# Mutating a nanobody against the repressor CzrA

The target was CzrA, a helix-turn-helix transcriptional repressor from Anaerococcus. Its site combined a helical surface, bearing both charged and hydrophobic side chains, with a loop.

Target sequence: MEKSFENVSNNDLFDLANLFKVFSDSTRIRILFSLFDYEKNVNTISKELNLSQSAISHQLRYLKDSNLVKSQRDGQAMIYALSDRHVKFIIKLGLEHLYEDR

Starting nanobody: QVQLVESGGGMVQPGGSLRLSCAASGFYLRLDPMHWVRRAPGKGPEWVSTIGVVNGITYYADSVKGRFTISRDNAKNTLYLQMNSLKPEDTALYYCAKEGDNPYAPYGVLDYWGQGTQVTVSS

All structures and binding effects were computed rather than measured, and may be mistaken. Numbering is sequential along each chain and follows no antibody scheme. Residues marked "target" belong to CzrA, and all others to the nanobody, whose starting sequence was the first working design.

## I57V/Y59H

I57V/Y59H changed two CDR2 residues that grazed target Y38. The predicted effect was neutral, and neither was kept. H59 packed against target Y38 and V57 reached target E48, apparently without net benefit.

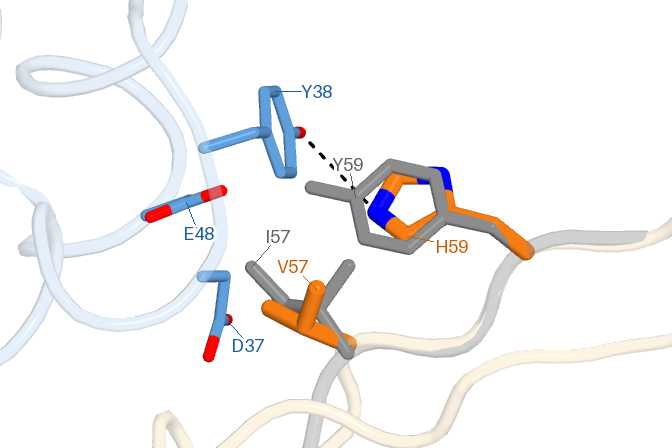
I57V/Y59H near target D37, Y38 and E48, overlaid on the new pose, with old side chains gray, new ones orange and target residues blue. These views use one predicted model apiece and draw its polar contacts as dashes; the text follows the consensus of the predictions, so the two can differ.

## I57L/E99R/Y104F

I57L/E99R/Y104F altered the light contact with target Y38 and, in CDR3, a salt bridge to target R85 and packing on target H86. The variant was predicted to bind worse. It could not be placed reliably, perhaps because R99 would repel target R85.

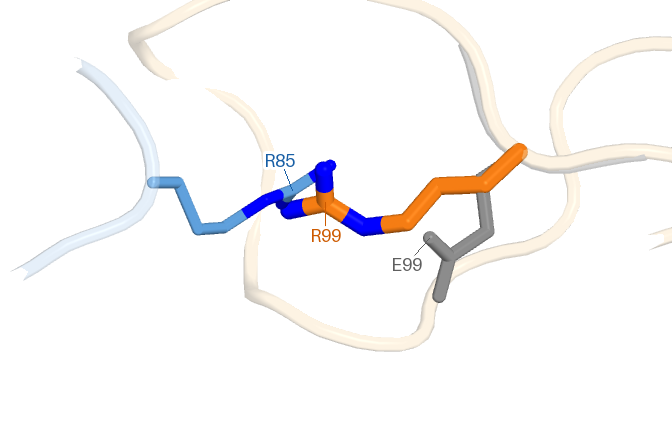
E99R beside target R85, overlaid on the earlier pose.

## L31H/D32E/Y104F

In CDR1, L31 lay against target K92, L95, E96 and Y99, while D32 paired with target K92. L31H/D32E/Y104F changed both, along with the ring on target H86. The predicted effect was strongly negative. No dependable pose emerged, but polar histidine may have suited leucine's niche poorly.

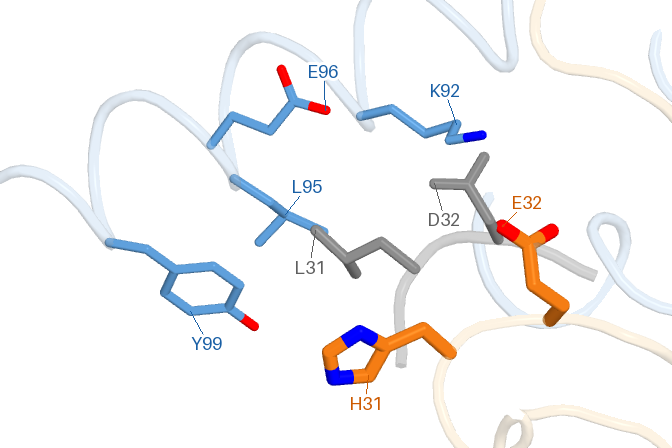
L31H/D32E against target K92, L95, E96 and Y99.

## Y59F/D101R/P103N

Y59F/D101R/P103N replaced residues that respectively brushed target Y38, formed a salt bridge with target K92 and rested on target H86. Predicted binding hardly changed, so the working design stood. F59, R101 and N103 packed on target Y38, F89 and R85 respectively, and P106 reached target K70 and L82, possibly offsetting the lost bridge.

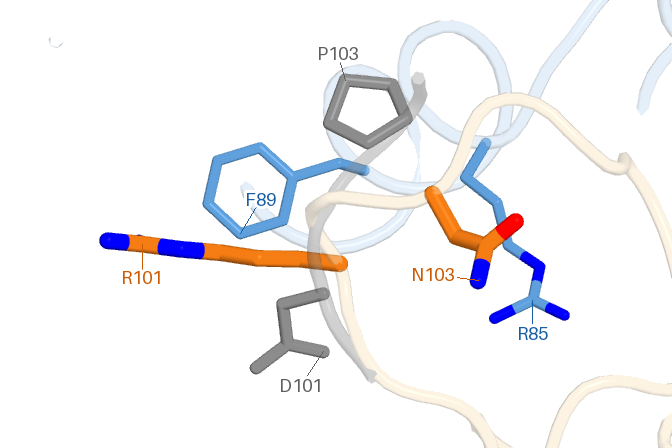
D101R/P103N near target R85 and F89, overlaid on the new pose.

## L31R/P106Y

L31R/P106Y exchanged the leucine beside target L95 and a CDR3 proline with a backbone hydrogen bond to target R85. This design was predicted to bind far worse. Its placement was uncertain, though arginine would plausibly disrupt nonpolar packing and repel target K92.

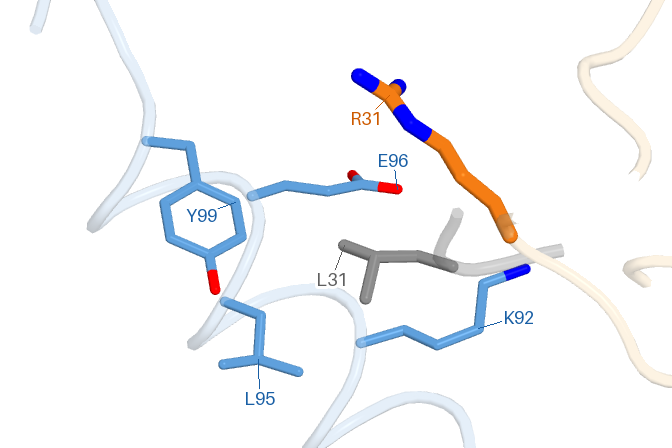
L31R among target K92, L95, E96 and Y99.

## Y28E/V54D/P103K

Before Y28E/V54D/P103K, Y28 in CDR1 touched target E96 and Y99, V54 in CDR2 touched target F33 and S34, and P103 met target H86. A large negative effect was predicted. Contacts were unresolved, but each new charge may have faced a like one: target E96, D37 and R85, respectively.

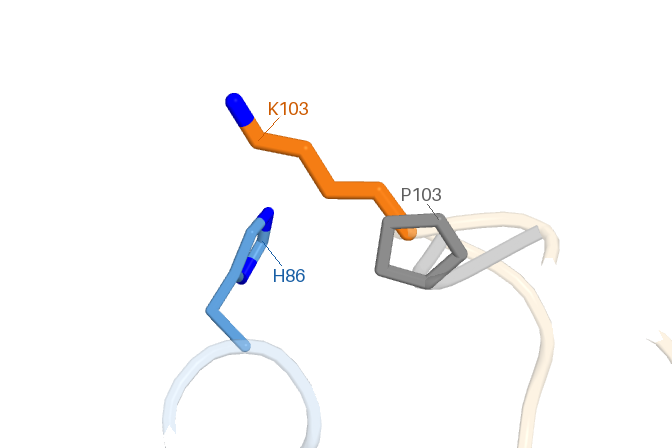
P103K beside target H86, overlaid on the earlier pose.

## Y28F/N102S/A105S

Y28F/N102S/A105S removed the hydroxyl from the ring on target E96 and Y99, and placed serines where N102 skimmed target R85 and A105 made a backbone hydrogen bond to it. The variant was predicted to bind better and became the working design. F28 additionally reached target E100, S102 lightly met target R85 and F89, and S105 kept the backbone bond. Y104 gained a hydrogen bond to target H86 and Y107 packed on target R85, suggesting a better-seated CDR3, although no single mutation could be credited.

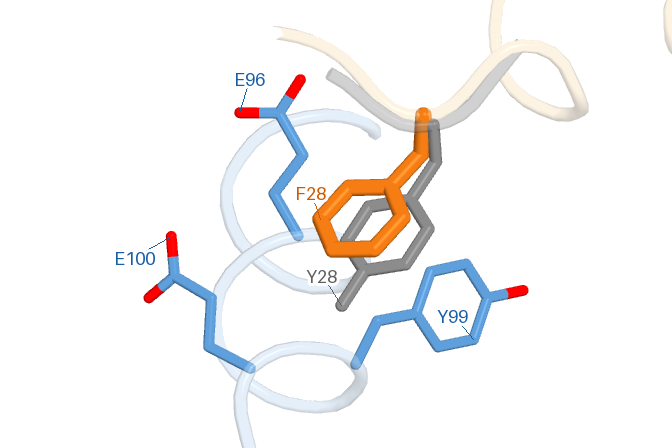
Y28F against target E96, Y99 and E100.

## F28Y/S105A

F28Y/S105A reverted the ring on target E96, Y99 and E100 and the serine bonded to target R85, leaving only N102S. The predicted effect was strongly negative. With no reliable pose, contacts could not explain so large a drop; S102 may have been tolerated only alongside F28 or S105.

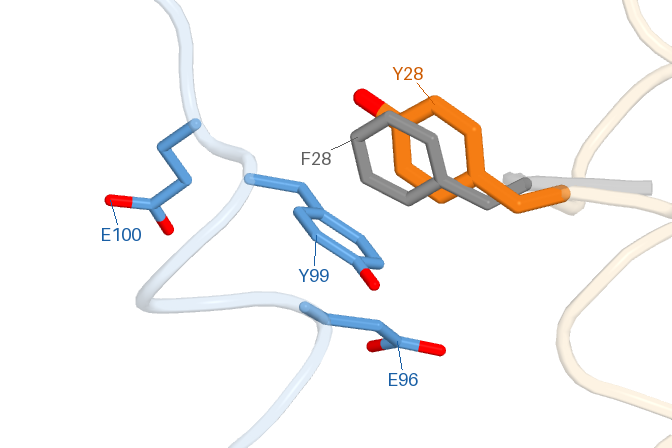
F28Y beside target E96, Y99 and E100.

## L31V/Y59W/S102A

L31V/Y59W/S102A shortened the leucine on target L95, enlarged the ring near target Y38 and removed a hydroxyl near target R85 and F89. The nanobody was predicted to bind much worse. Its geometry was uncertain, but valine may have been too short to fill leucine's place.

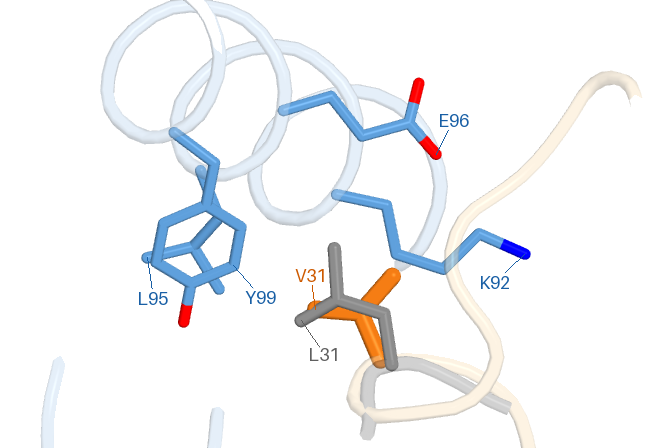
L31V facing target K92, L95, E96 and Y99.

## D101T

D101T alone removed a carboxylate paired with target K92. Its predicted effect was negative. T101 only grazed target F89, probably a poor exchange for a salt bridge.

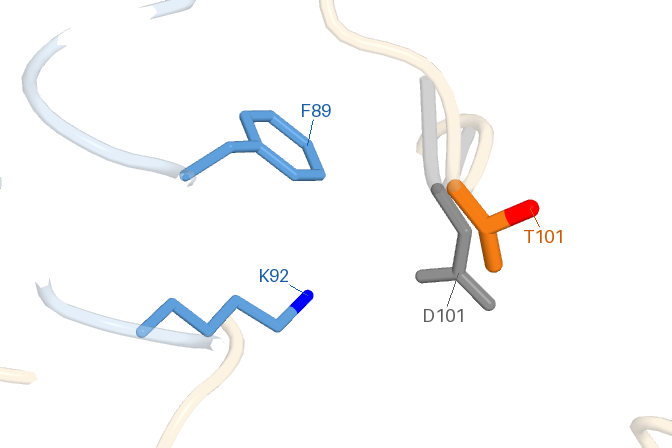
D101T near target F89 and K92.

## R30T/Y104R/S105M

R30T/Y104R/S105M affected CDR1 packing on target Y99, the hydrogen bond and packing with target H86, and the backbone bond to target R85. The result was predicted to bind far worse. No pose was trustworthy, though arginine and methionine might have crowded this partly basic patch.

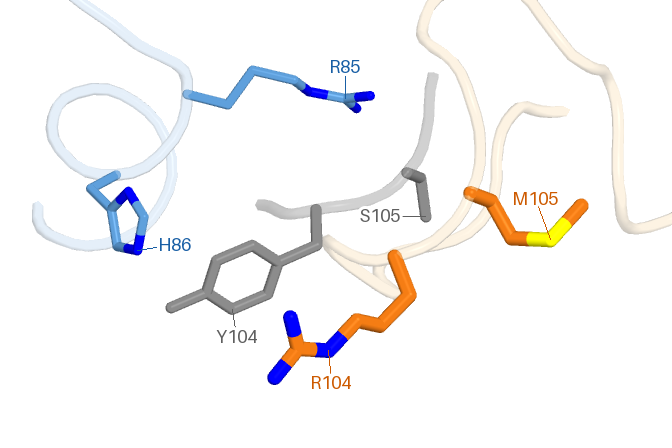
Y104R/S105M near target R85 and H86, overlaid on the earlier pose.

## P103D

P103D replaced a proline that now nestled against target R85, H86 and F89. The predicted effect was large and negative. The complex could not be modelled confidently. Since asparagine had been tolerated in an earlier combination, placing a charge here may have mattered more than losing the ring.

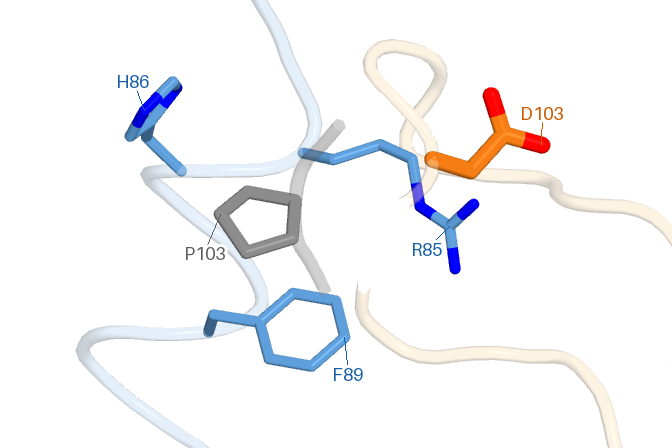
P103D against target R85, H86 and F89, overlaid on the earlier pose.

## F28Q/V54A/S102V

F28Q/V54A/S102V changed the ring on target E96, Y99 and E100, the valine on target F33, S34 and D37, and the serine near target R85 and F89. This combination was predicted to bind much worse. It lacked a credible pose, possibly because Q28 and A54 offered less hydrophobic surface.

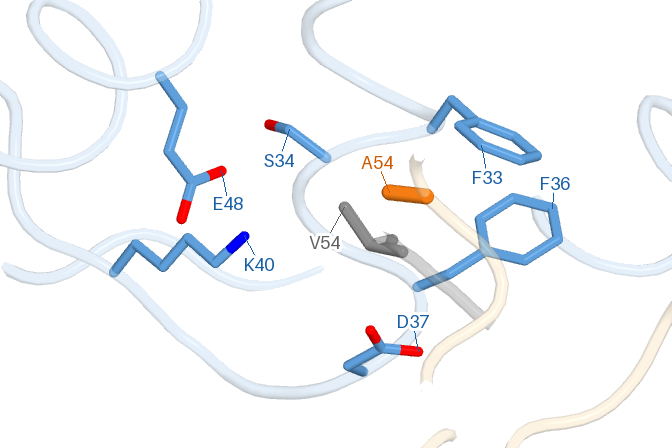
V54A with nearby target residues, including F33, S34, F36 and D37.

## D101S/Y107F

In this trial, D101S/Y107F altered the aspartate paired with target K92 and the tyrosine lying on target R85. A negative effect was predicted. F107 kept its packing and G100 gained a backbone hydrogen bond to target R85, but S101 merely brushed target F89, making the lost bridge the likelier cause.

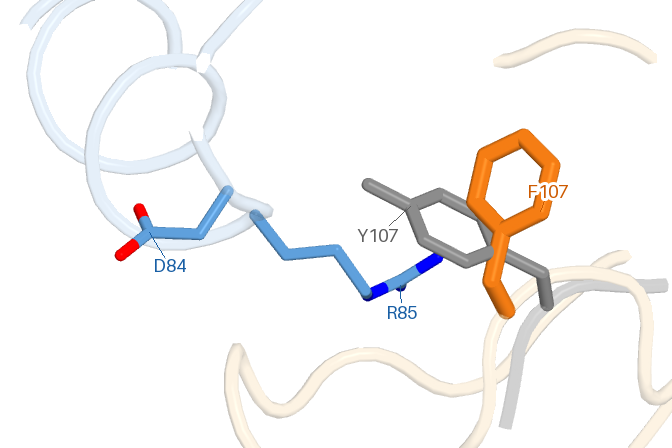
Y107F beside target D84 and R85.

## P106L

P106L replaced a proline by then in only marginal contact with target R85. The variant was predicted to bind far worse. It had no dependable placement, and so faint a contact explained little; proline's rigidity may have shaped CDR3.

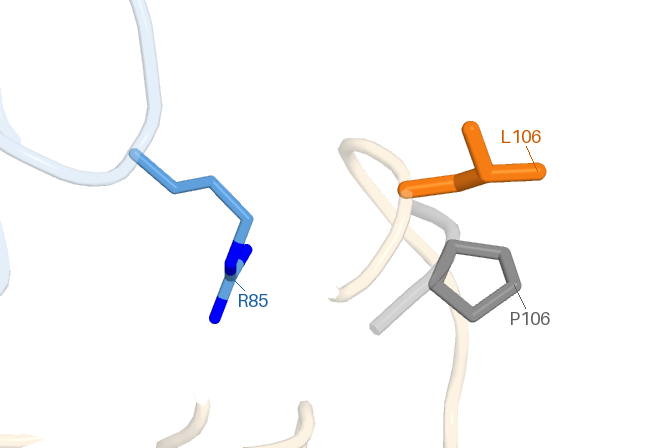
P106L near target R85.

## G52K

G52K added a long, positively charged side chain where CDR2 scarcely reached target D37. The predicted effect was positive, and the mutation entered the working design. K52 packed against target D37 and Y38, while I57 lost its contact with the latter. Lysine probably filled unused space and complemented the acidic loop, although no salt bridge appeared.

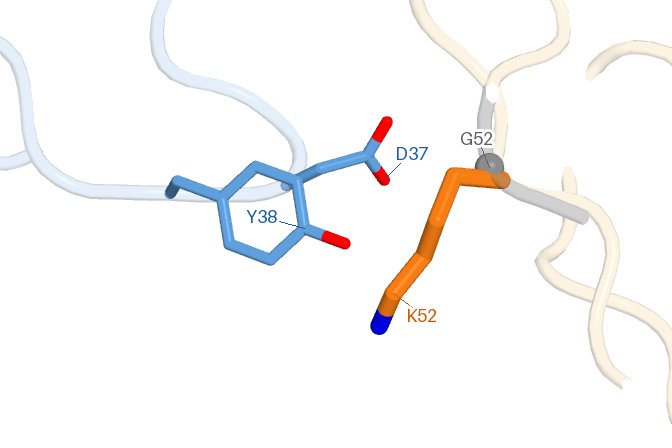
G52K against target D37 and Y38.

## D101R

D101R reversed a charge paired with target K92, this time without accompanying mutations. The design was predicted to bind worse. R101 only skimmed target F89, suggesting that its earlier neutrality had depended on compensating contacts.

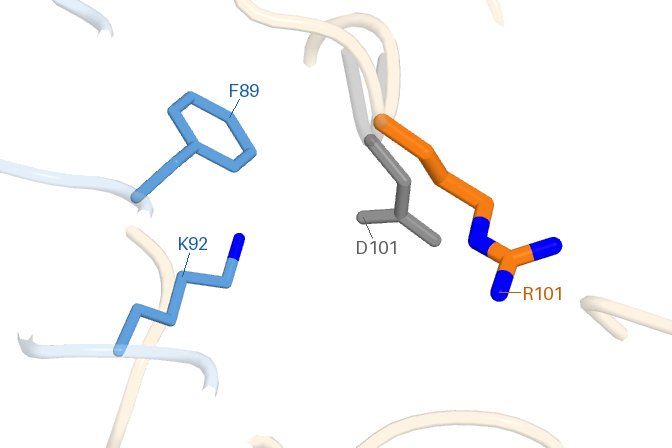
D101R near target F89 and K92.

## R30Q/Y107K

R30Q/Y107K replaced the arginine resting on target Y99 and the tyrosine on target R85. The predicted effect was positive, and both were kept. Q30 preserved its packing, whereas K107 made little contact with target R85, so contacts alone did not explain the gain. Glutamine may have relieved repulsion from target R102, which lay near R30 in the starting model, but neither mutation was tested alone.

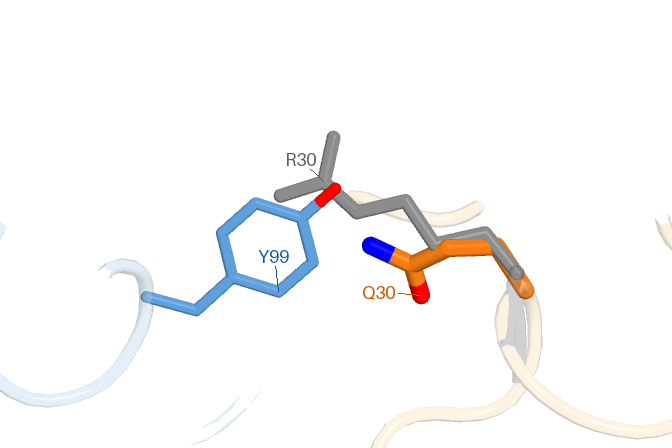
R30Q beside target Y99.

## Y28F/R30Q/G52K/N102S/A105S/Y107K

The best design carried these six mutations and was predicted to bind far better than the starting nanobody, with moderate confidence in its modelled interface.

Final sequence: QVQLVESGGGMVQPGGSLRLSCAASGFFLQLDPMHWVRRAPGKGPEWVSTIKVVNGITYYADSVKGRFTISRDNAKNTLYLQMNSLKPEDTALYYCAKEGDSPYSPKGVLDYWGQGTQVTVSS

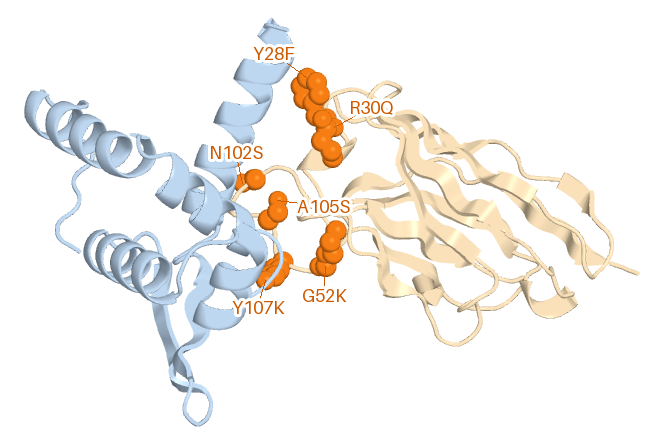
The final complex, with CzrA pale blue, the nanobody pale orange and mutated side chains as orange spheres.

The predictions favored acidic partners for the target's basic residues: D32 and D101 for target K92, and E99 for target R85. They also favored hydrophobic side chains, with F28 and L31 around target Y99, and V53 and V54 on target F33, where both made backbone hydrogen bonds to target D37. Lysine at position 52 suited the target's acidic loop, while neutral Q30 was favored together with K107. In CDR3, the preferred arrangement set compact P103, hydrogen-bonding aromatic Y104 and small S105 around target R85 and H86, and retained P106.

The predictions argued against removing the charge of D101 without compensation, placing aspartate at position 103 or replacing P106. Less certainly, because the mutations came in combinations, they disfavored smaller or more polar side chains at positions 28, 31 and 54.